The starting design was a nanobody that rested all three of its CDR loops on the target, a response regulator receiver protein from Acidocella, of which the sequence used may be a single domain. Every structure and outcome described here was predicted by computation, and none was measured in an assay. Residues are numbered sequentially along each chain, without an antibody numbering scheme.

Target sequence: MAESRPLVLVHSDEEPVGQALRFALALEGVEVGLCASGSALLARRDLSLAVCLVLRHAPPQLDGCALAALVRQAGVAARVLLLAPSLSPQMQAQARAAGVWLVLETPVQGDVLVETIVACVPGRRDYVESLKEQTG

Starting nanobody: QVQLQESGGGLVQPGGSLRLSCAASGTDFVLILMGWYRQAPGKERELVASISFLGKTKYAESVEGRFTISRDNVKNTLYLQMNSLKPEDTAMYYCRDDIRRSWGQGTQVTVSS

In silico complex, binder last:
């Protein structure tokens, strides 16, 4: 059977930055859907297929924790990465209560974000190791 | 939560070798960007080496060619192979999760005749 590429949905309001991220992740075999808003993300027809969601948290204007909770209420199993203004114990506790898998403090370097998203994809390391065995 | 525990430090003569290990534990986690740091008495803590999830490495100029960082993503373990040790390598060595900004407790390396 052909394997589909894992899907990651990213809340991005800067199109050139989002497109750069999408191209970088395509090199890692990861499909990226760019969403301009939390409501656009929730409205995606392929939301339930995503393995990872990258959400922005910038209160009071952007409540990424509330969005994460809504995603969980929708029964989506994706790992949630939250881009947040701090890594304080309070921020991390709030994120954990909302079902966030990992908090990244903004600003995040592009290569760090790419590697973190790749690490979010279940079984990525095992798949790479299995390809090495096939070439023997 | 991710907890880090270093081991492998000790007393060694100049020119000797040591291998440090850092074991990570916790629930539902993946190590992404990891580093070894050191702090000599009276000095600031400095980066020695870092390694990413996909294996990209960086080294402090003072240790390049002598130290090798590596990781085992299945065992959630980070390593530092230290060869050709010098007295100036004497320091407390710390493992750090550079994403979560969490530290291990440290392991002492002492290079002395």

In CDR1, D28 formed a salt bridge with target R79 and a backbone hydrogen bond to target W101, while V30 and I32 made nonpolar contacts. CDR2 gathered around the helix bearing target E115, which was hydrogen bonded to the binder's S52, F53 and L54. CDR3 lay along the strand running from target L102 to E105. Each trial was compared with the parent, meaning the best design up to that point.

The first trial was I32→V/R101→F. In CDR1, I32 had rested against target T116 and A119, and in CDR3, R101 had touched target L87 and formed a salt bridge with E105. Weaker binding was computed for the variant. V32 touched target E115 and T116 but no longer A119, and F101 lay against L87 and E105 with no charge to offer the glutamate. A new hydrogen bond from framework N76 to target R125 did not compensate. The lost ion pair and the shorter aliphatic side chain were both plausible costs.

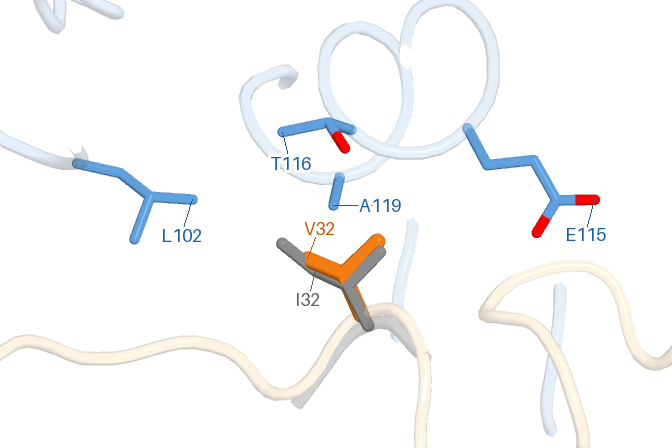
I32→V is shown with target L102, E115, T116 and A119, with the old side chain in gray, the new one in orange and the target's residues in blue. Each close-up shows one of several predicted models, with close polar atoms joined by dashes; the text counts only contacts that most of the models share.

The next trial, I32→T/R100→K, altered the same isoleucine along with the CDR3 arginine that lay against target L102. Predicted binding dropped sharply, and the variant could not be placed reliably on the target. Threonine puts a hydroxyl into a largely nonpolar contact, while lysine keeps the charge of arginine but lacks its broad, flat end. Either change could have loosened the packing.

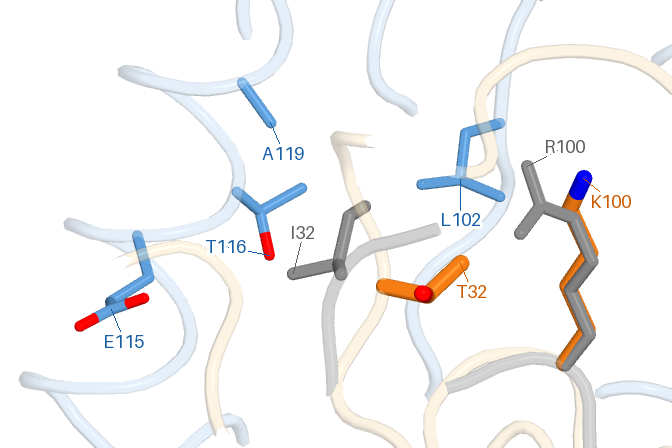
I32→T/R100→K is overlaid on the parent's pose, with target L102, E115, T116 and A119.

I99→M/R100→P changed neighboring CDR3 residues, of which I99 had packed against target L102 and L104, and R100 against L102. Under these substitutions the modelled affinity moved steeply downward, and no dependable pose emerged. Methionine is more flexible than isoleucine, and proline restricts the backbone, so the loop may have lost the shape that matched the target's strand.

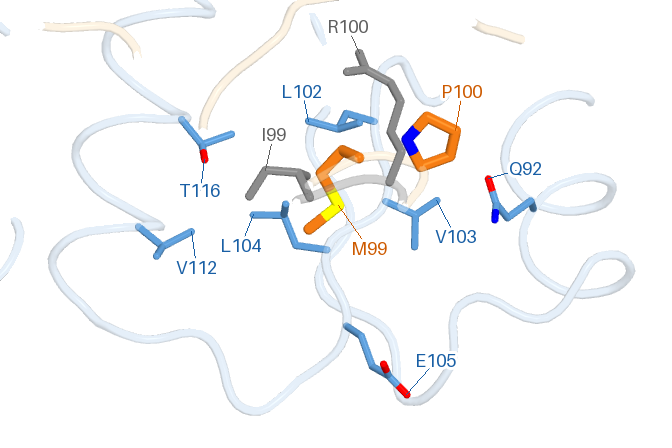
I99→M/R100→P is overlaid on the parent's pose, with target residues including L102, V103 and L104.

D28→Y/S52→N replaced the CDR1 aspartate that engaged target R79 and W101, and the CDR2 serine that bonded to target E115. The predicted verdict was a severely impaired binder, with no settled position on the target. Tyrosine cannot form the salt bridge, and asparagine may be too long to reproduce the serine's hydrogen bond, although their separate effects were unknown.

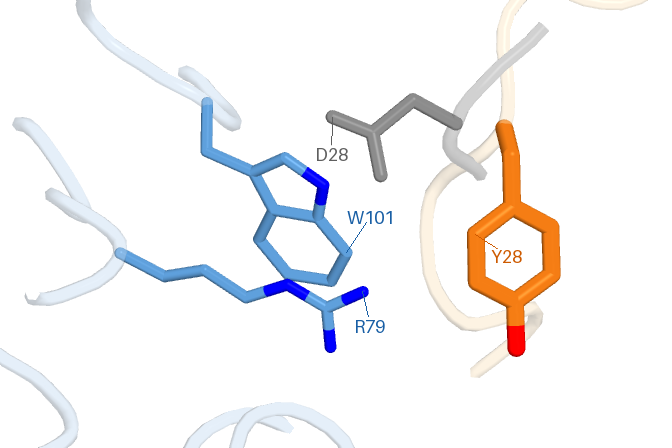
D28→Y is shown on the parent's pose beside target R79 and W101.

In F29→Y/L54→V, the original CDR1 phenylalanine had only grazed target W101, whereas the CDR2 leucine had packed against target E115 and bonded to it through the backbone. Binding was predicted to weaken relative to the parent. Y29 made no persistent contact, V54 retained both interactions with E115, and the binder's D28 gained packing against target W101. These contacts did not clearly explain the decline, though valine offers less nonpolar surface than leucine.

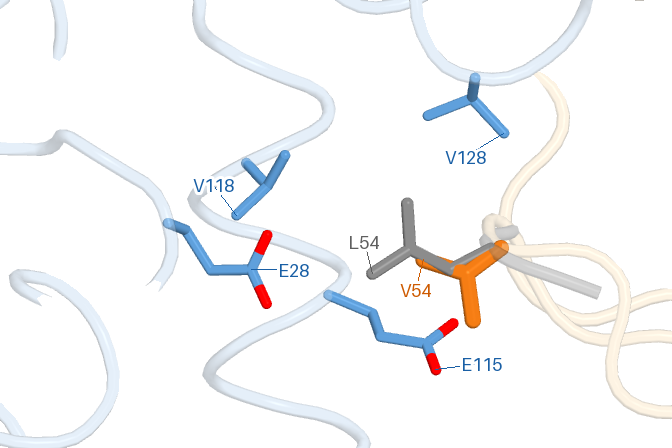
L54→V is shown with target E28, E115, V118 and V128.

F29→W/I99→F enlarged both the residue at the edge of target W101 and the one seated on target L102 and L104. Far weaker binding was computed, and the arrangement of the complex was uncertain. A rigid ring may have fitted poorly where isoleucine had met the leucines, or tryptophan may have disturbed CDR1.

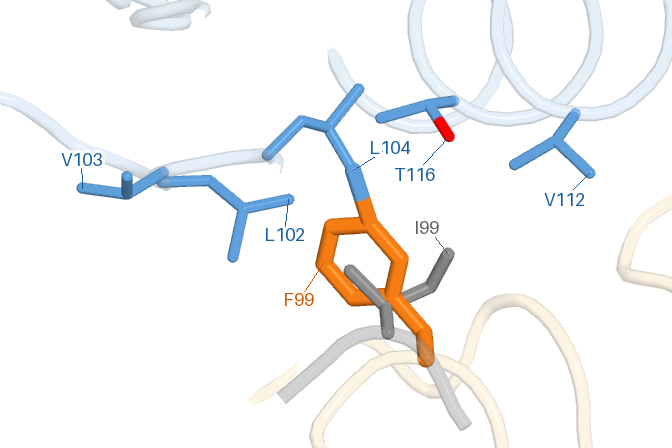
I99→F is shown with target L102, V103, L104, V112 and T116.

S52→D/K56→V acted on CDR2, where S52 had bonded to target E115 and K56 had formed a salt bridge with target D111. Given this pair, predicted binding fell heavily, leaving no trustworthy pose. The substitutions added a negative charge and removed a positive one beside an acidic patch, which made electrostatic repulsion a reasonable explanation.

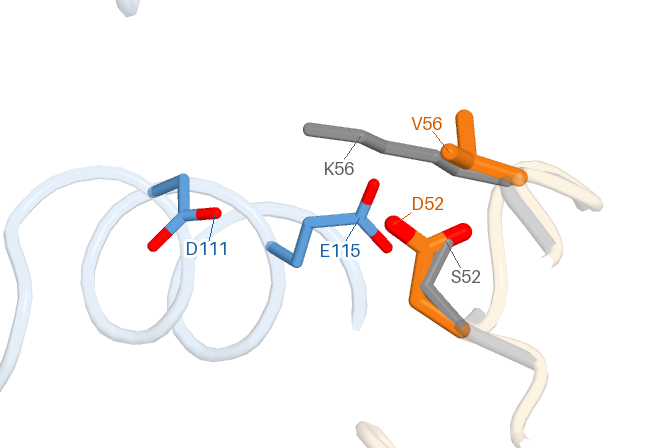
S52→D/K56→V is overlaid on the parent's pose, with target D111 and E115.

L54→F/G55→Y also lay in CDR2, replacing the leucine against target E115 and a glycine that had no lasting contact. The modelled affinity moved upward, and the variant became the parent. F54 kept the backbone hydrogen bond and spread across target E28, E115, V118 and V128. Y55 reached the helix carrying target V128, E129 and K132, packing against these and hydrogen bonding to E129. The binder's K56 now paired with target E115. The gain probably came from the rings covering surface that the smaller residues had left exposed, though neither substitution was tested alone.

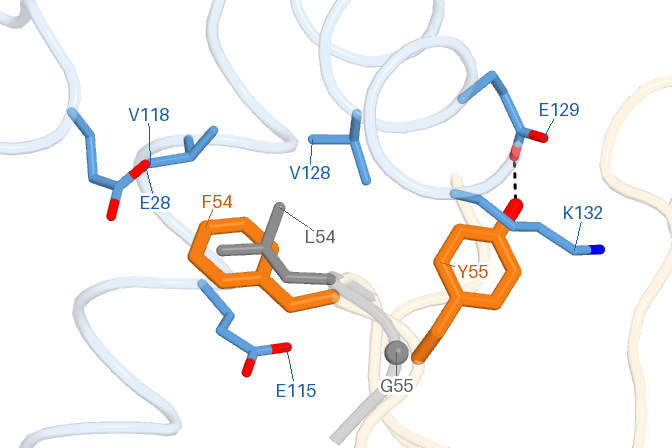
L54→F/G55→Y is shown with target E28, E115, V118, V128, E129 and K132.

S52→R/Y55→P exchanged the serine bonded to target E115 and the tyrosine lying on target V128, E129 and K132. The variant was predicted to be a poorer binder than its parent. R52 formed salt bridges with target D111 and E115, and D28 gained packing on target W101, but K56 lost its bridge to E115 and P55 touched only V128. The new ion pairs apparently did not make up for what was lost, including most of the tyrosine's footprint.

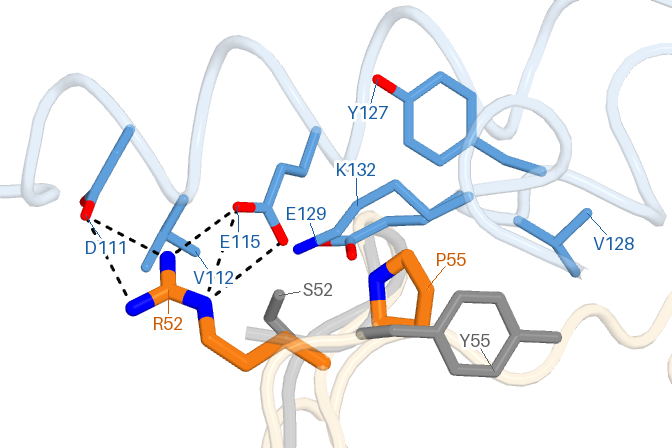
S52→R/Y55→P is shown with target residues including D111, E115, V128, E129 and K132.

F29→Y/S52→E changed the phenylalanine that now brushed target W101 and R125, together with the serine at target E115. Binding was predicted to be greatly weakened, and no convincing placement was found. As with aspartate earlier, a carboxylate at binder position 52 would be expected to repel E115, but a contribution from Y29 could not be excluded.

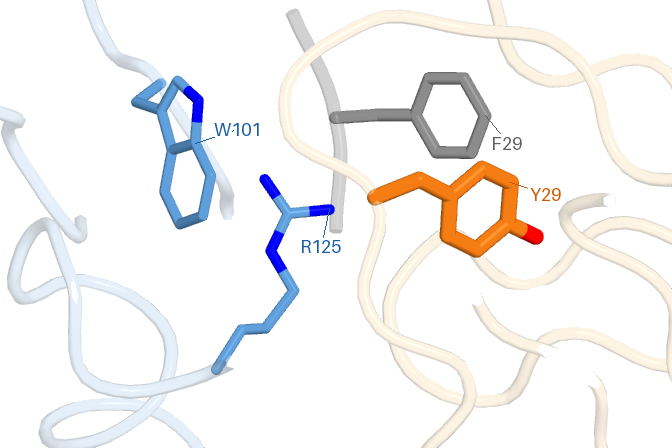
F29→Y is shown on the parent's pose beside target W101 and R125.

F53→Y/K56→A returned to CDR2. F53 had made a backbone hydrogen bond to target E115 and packed against E115, V118, A119, R125 and V128, while K56 had held its salt bridge to E115. Tighter binding was computed, and this variant became the parent. Y53 preserved the phenylalanine's contacts apart from R125, and A56 only skimmed target T135. Elsewhere, the binder's V30 gained contact with target A119, and F54 with target L131. The lysine's salt bridge was thus dispensable in this setting, and the improvement may have reflected closer seating of the nonpolar residues.

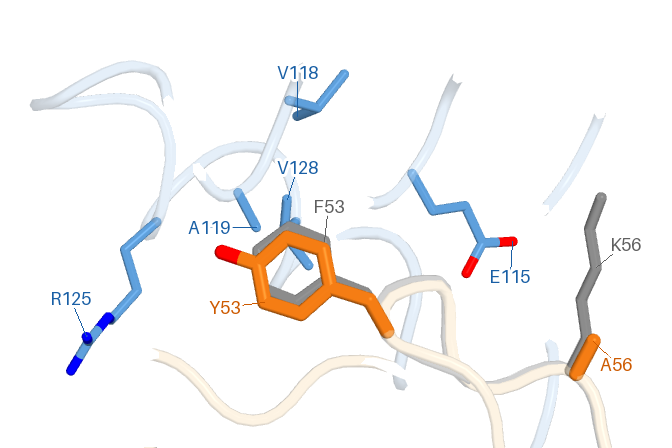
F53→Y/K56→A is shown with target E115, V118, A119, R125 and V128.

L33→S/F54→H replaced a CDR1 leucine in marginal contact with target V112 and the ring that covered target E28, E115, V118, V128 and L131. Predicted binding dropped steeply, with no reliable pose. Histidine is smaller and more polar than phenylalanine and probably suited the valines and leucine less well. The binder's L33 may also have helped to support its own loops.

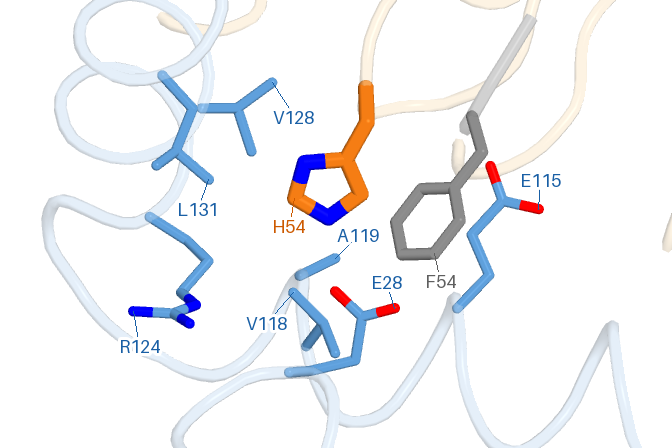
F54→H is shown with target residues including E28, E115, V118, V128 and L131.

Y53→L/F54→Y altered the adjacent CDR2 rings, which had both bonded to target E115 through the backbone and together covered V118, A119, V128 and L131. The modelled affinity moved far downward. L53 kept its backbone bond and its packing on E115 and V128, but lost V118 and A119. Y54 gained a hydrogen bond to target E28 while losing V118, L131 and the backbone bond to E115. The unchanged Y55 also lost its packing on target V128 and E129. This suggested that the loop had shifted as a whole, perhaps through the missing ring, the added hydroxyl or both.

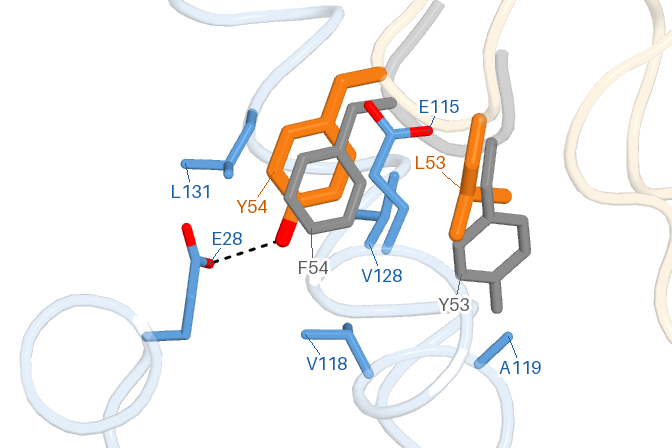
Y53→L/F54→Y is shown with target E28, E115, V118, A119, V128 and L131.

D28→G/Y55→S shortened the aspartate paired with target R79 and the tyrosine on the helix at target E129. The prediction was of a much poorer binder whose position could not be established. Glycine offers no charge and serine little reach, so separate parts of the interface had probably been weakened at once.

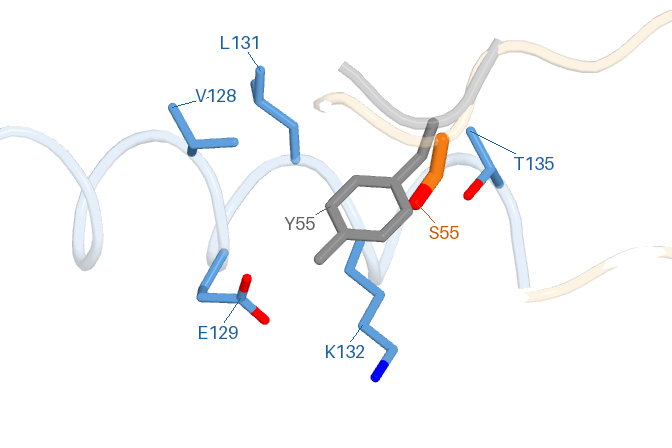
Y55→S is shown on the parent's pose with target V128, E129, L131, K132 and T135.

V30→N/Y55→Q put amides in place of the CDR1 valine, which had packed against target W101 and A119, and of the same tyrosine. Binding was predicted to be much weaker than the parent's, and the pose was unresolved. Glutamine can donate a hydrogen bond but lacks a ring to lay along the helix, and asparagine seemed a poor match for the valine's nonpolar partners.

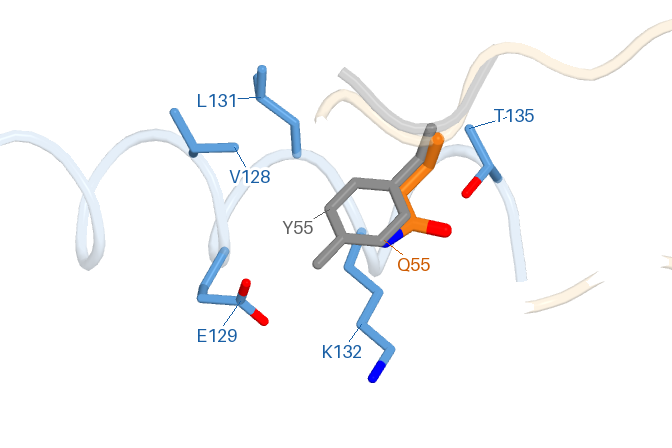
Y55→Q is shown on the parent's pose with target V128, E129, L131, K132 and T135.

F54→Y/I99→P combined changes at the ring reaching target V118 and L131 and at the isoleucine on target L102 and L104. Much weaker binding was computed, without a credible pose. Both variants containing Y54 had now fared badly, consistent with a hydroxyl being unwelcome there, but proline could equally have distorted CDR3.

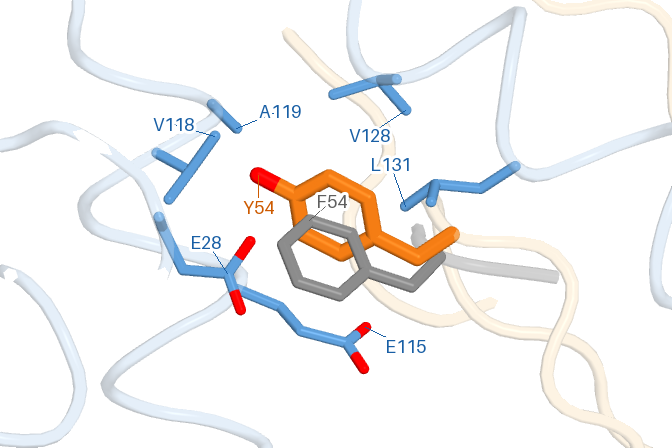
F54→Y is shown on the parent's pose with target E28, E115, V118, A119, V128 and L131.

D28→Q/Y53→P replaced the charged partner of target R79 and the tyrosine that packed on and bonded to the helix at target E115. Predicted binding fell markedly, and the nanobody had no well-defined placement. Glutamine cannot form the ion pair, while proline lacks both an aromatic ring and a backbone NH to donate, so either could have been responsible.

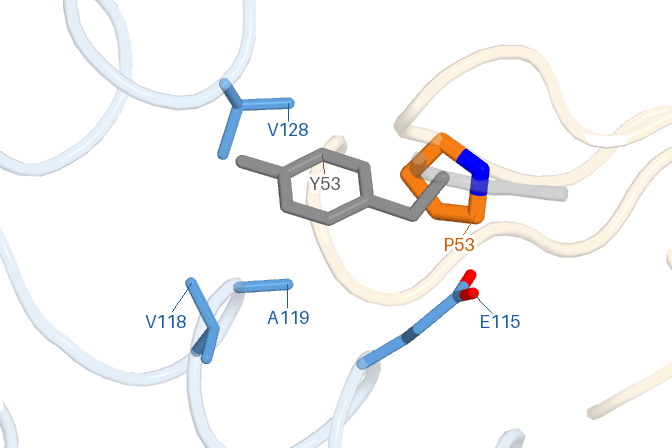
Y53→P is shown on the parent's pose with target E115, V118, A119 and V128.

The best design overall carried F53→Y/L54→F/G55→Y/K56→A, all within CDR2, and was predicted to bind far better than the starting nanobody. Its interface was modelled with confidence and included a hydrogen bond from framework N73 to target E129.

Final nanobody: QVQLQESGGGLVQPGGSLRLSCAASGTDFVLILMGWYRQAPGKERELVASISYFYATKYAESVEGRFTISRDNVKNTLYLQMNSLKPEDTAMYYCRDDIRRSWGQGTQVTVSS

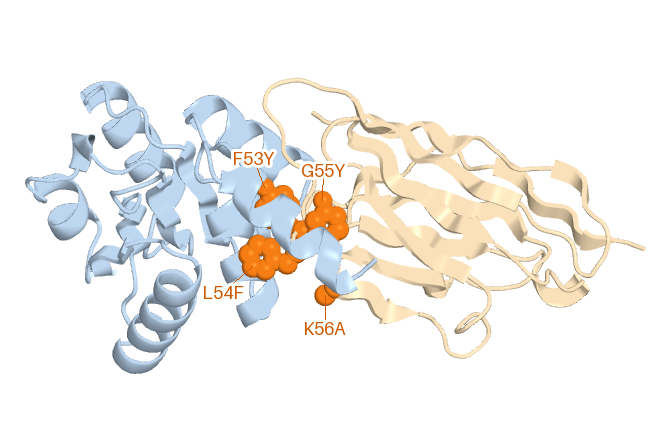
The whole final complex is shown with the target in pale blue, the binder in pale orange and the side chains that differ from the start as orange spheres.

Because substitutions were always paired, the preferences at single positions remained inferences. The predictions favored a run of aromatic residues in CDR2 spanning the target's helices. Binder Y53 covered target V118 and A119, F54 reached V118, V128 and L131, and Y55 packed along V128 to K132 while bonding to E129. Target E115 was best served by backbone hydrogen bonds from binder positions 53 and 54 and by a small serine at 52, and alanine sufficed at 56. Beyond CDR2, the predictions favored retaining the binder's D28 opposite target R79, the aliphatic V30 and I32 against W101, A119 and T116, I99 and R100 on the leucines of the target's strand, and R101 opposite E105. They argued against acidic residues at binder position 52, more polar rings at 54, loss of the ring at 53 or 55, and proline in the contacting loops. New salt bridges or hydrogen bonds did not rescue predicted binding in the variants that also gave up nonpolar packing.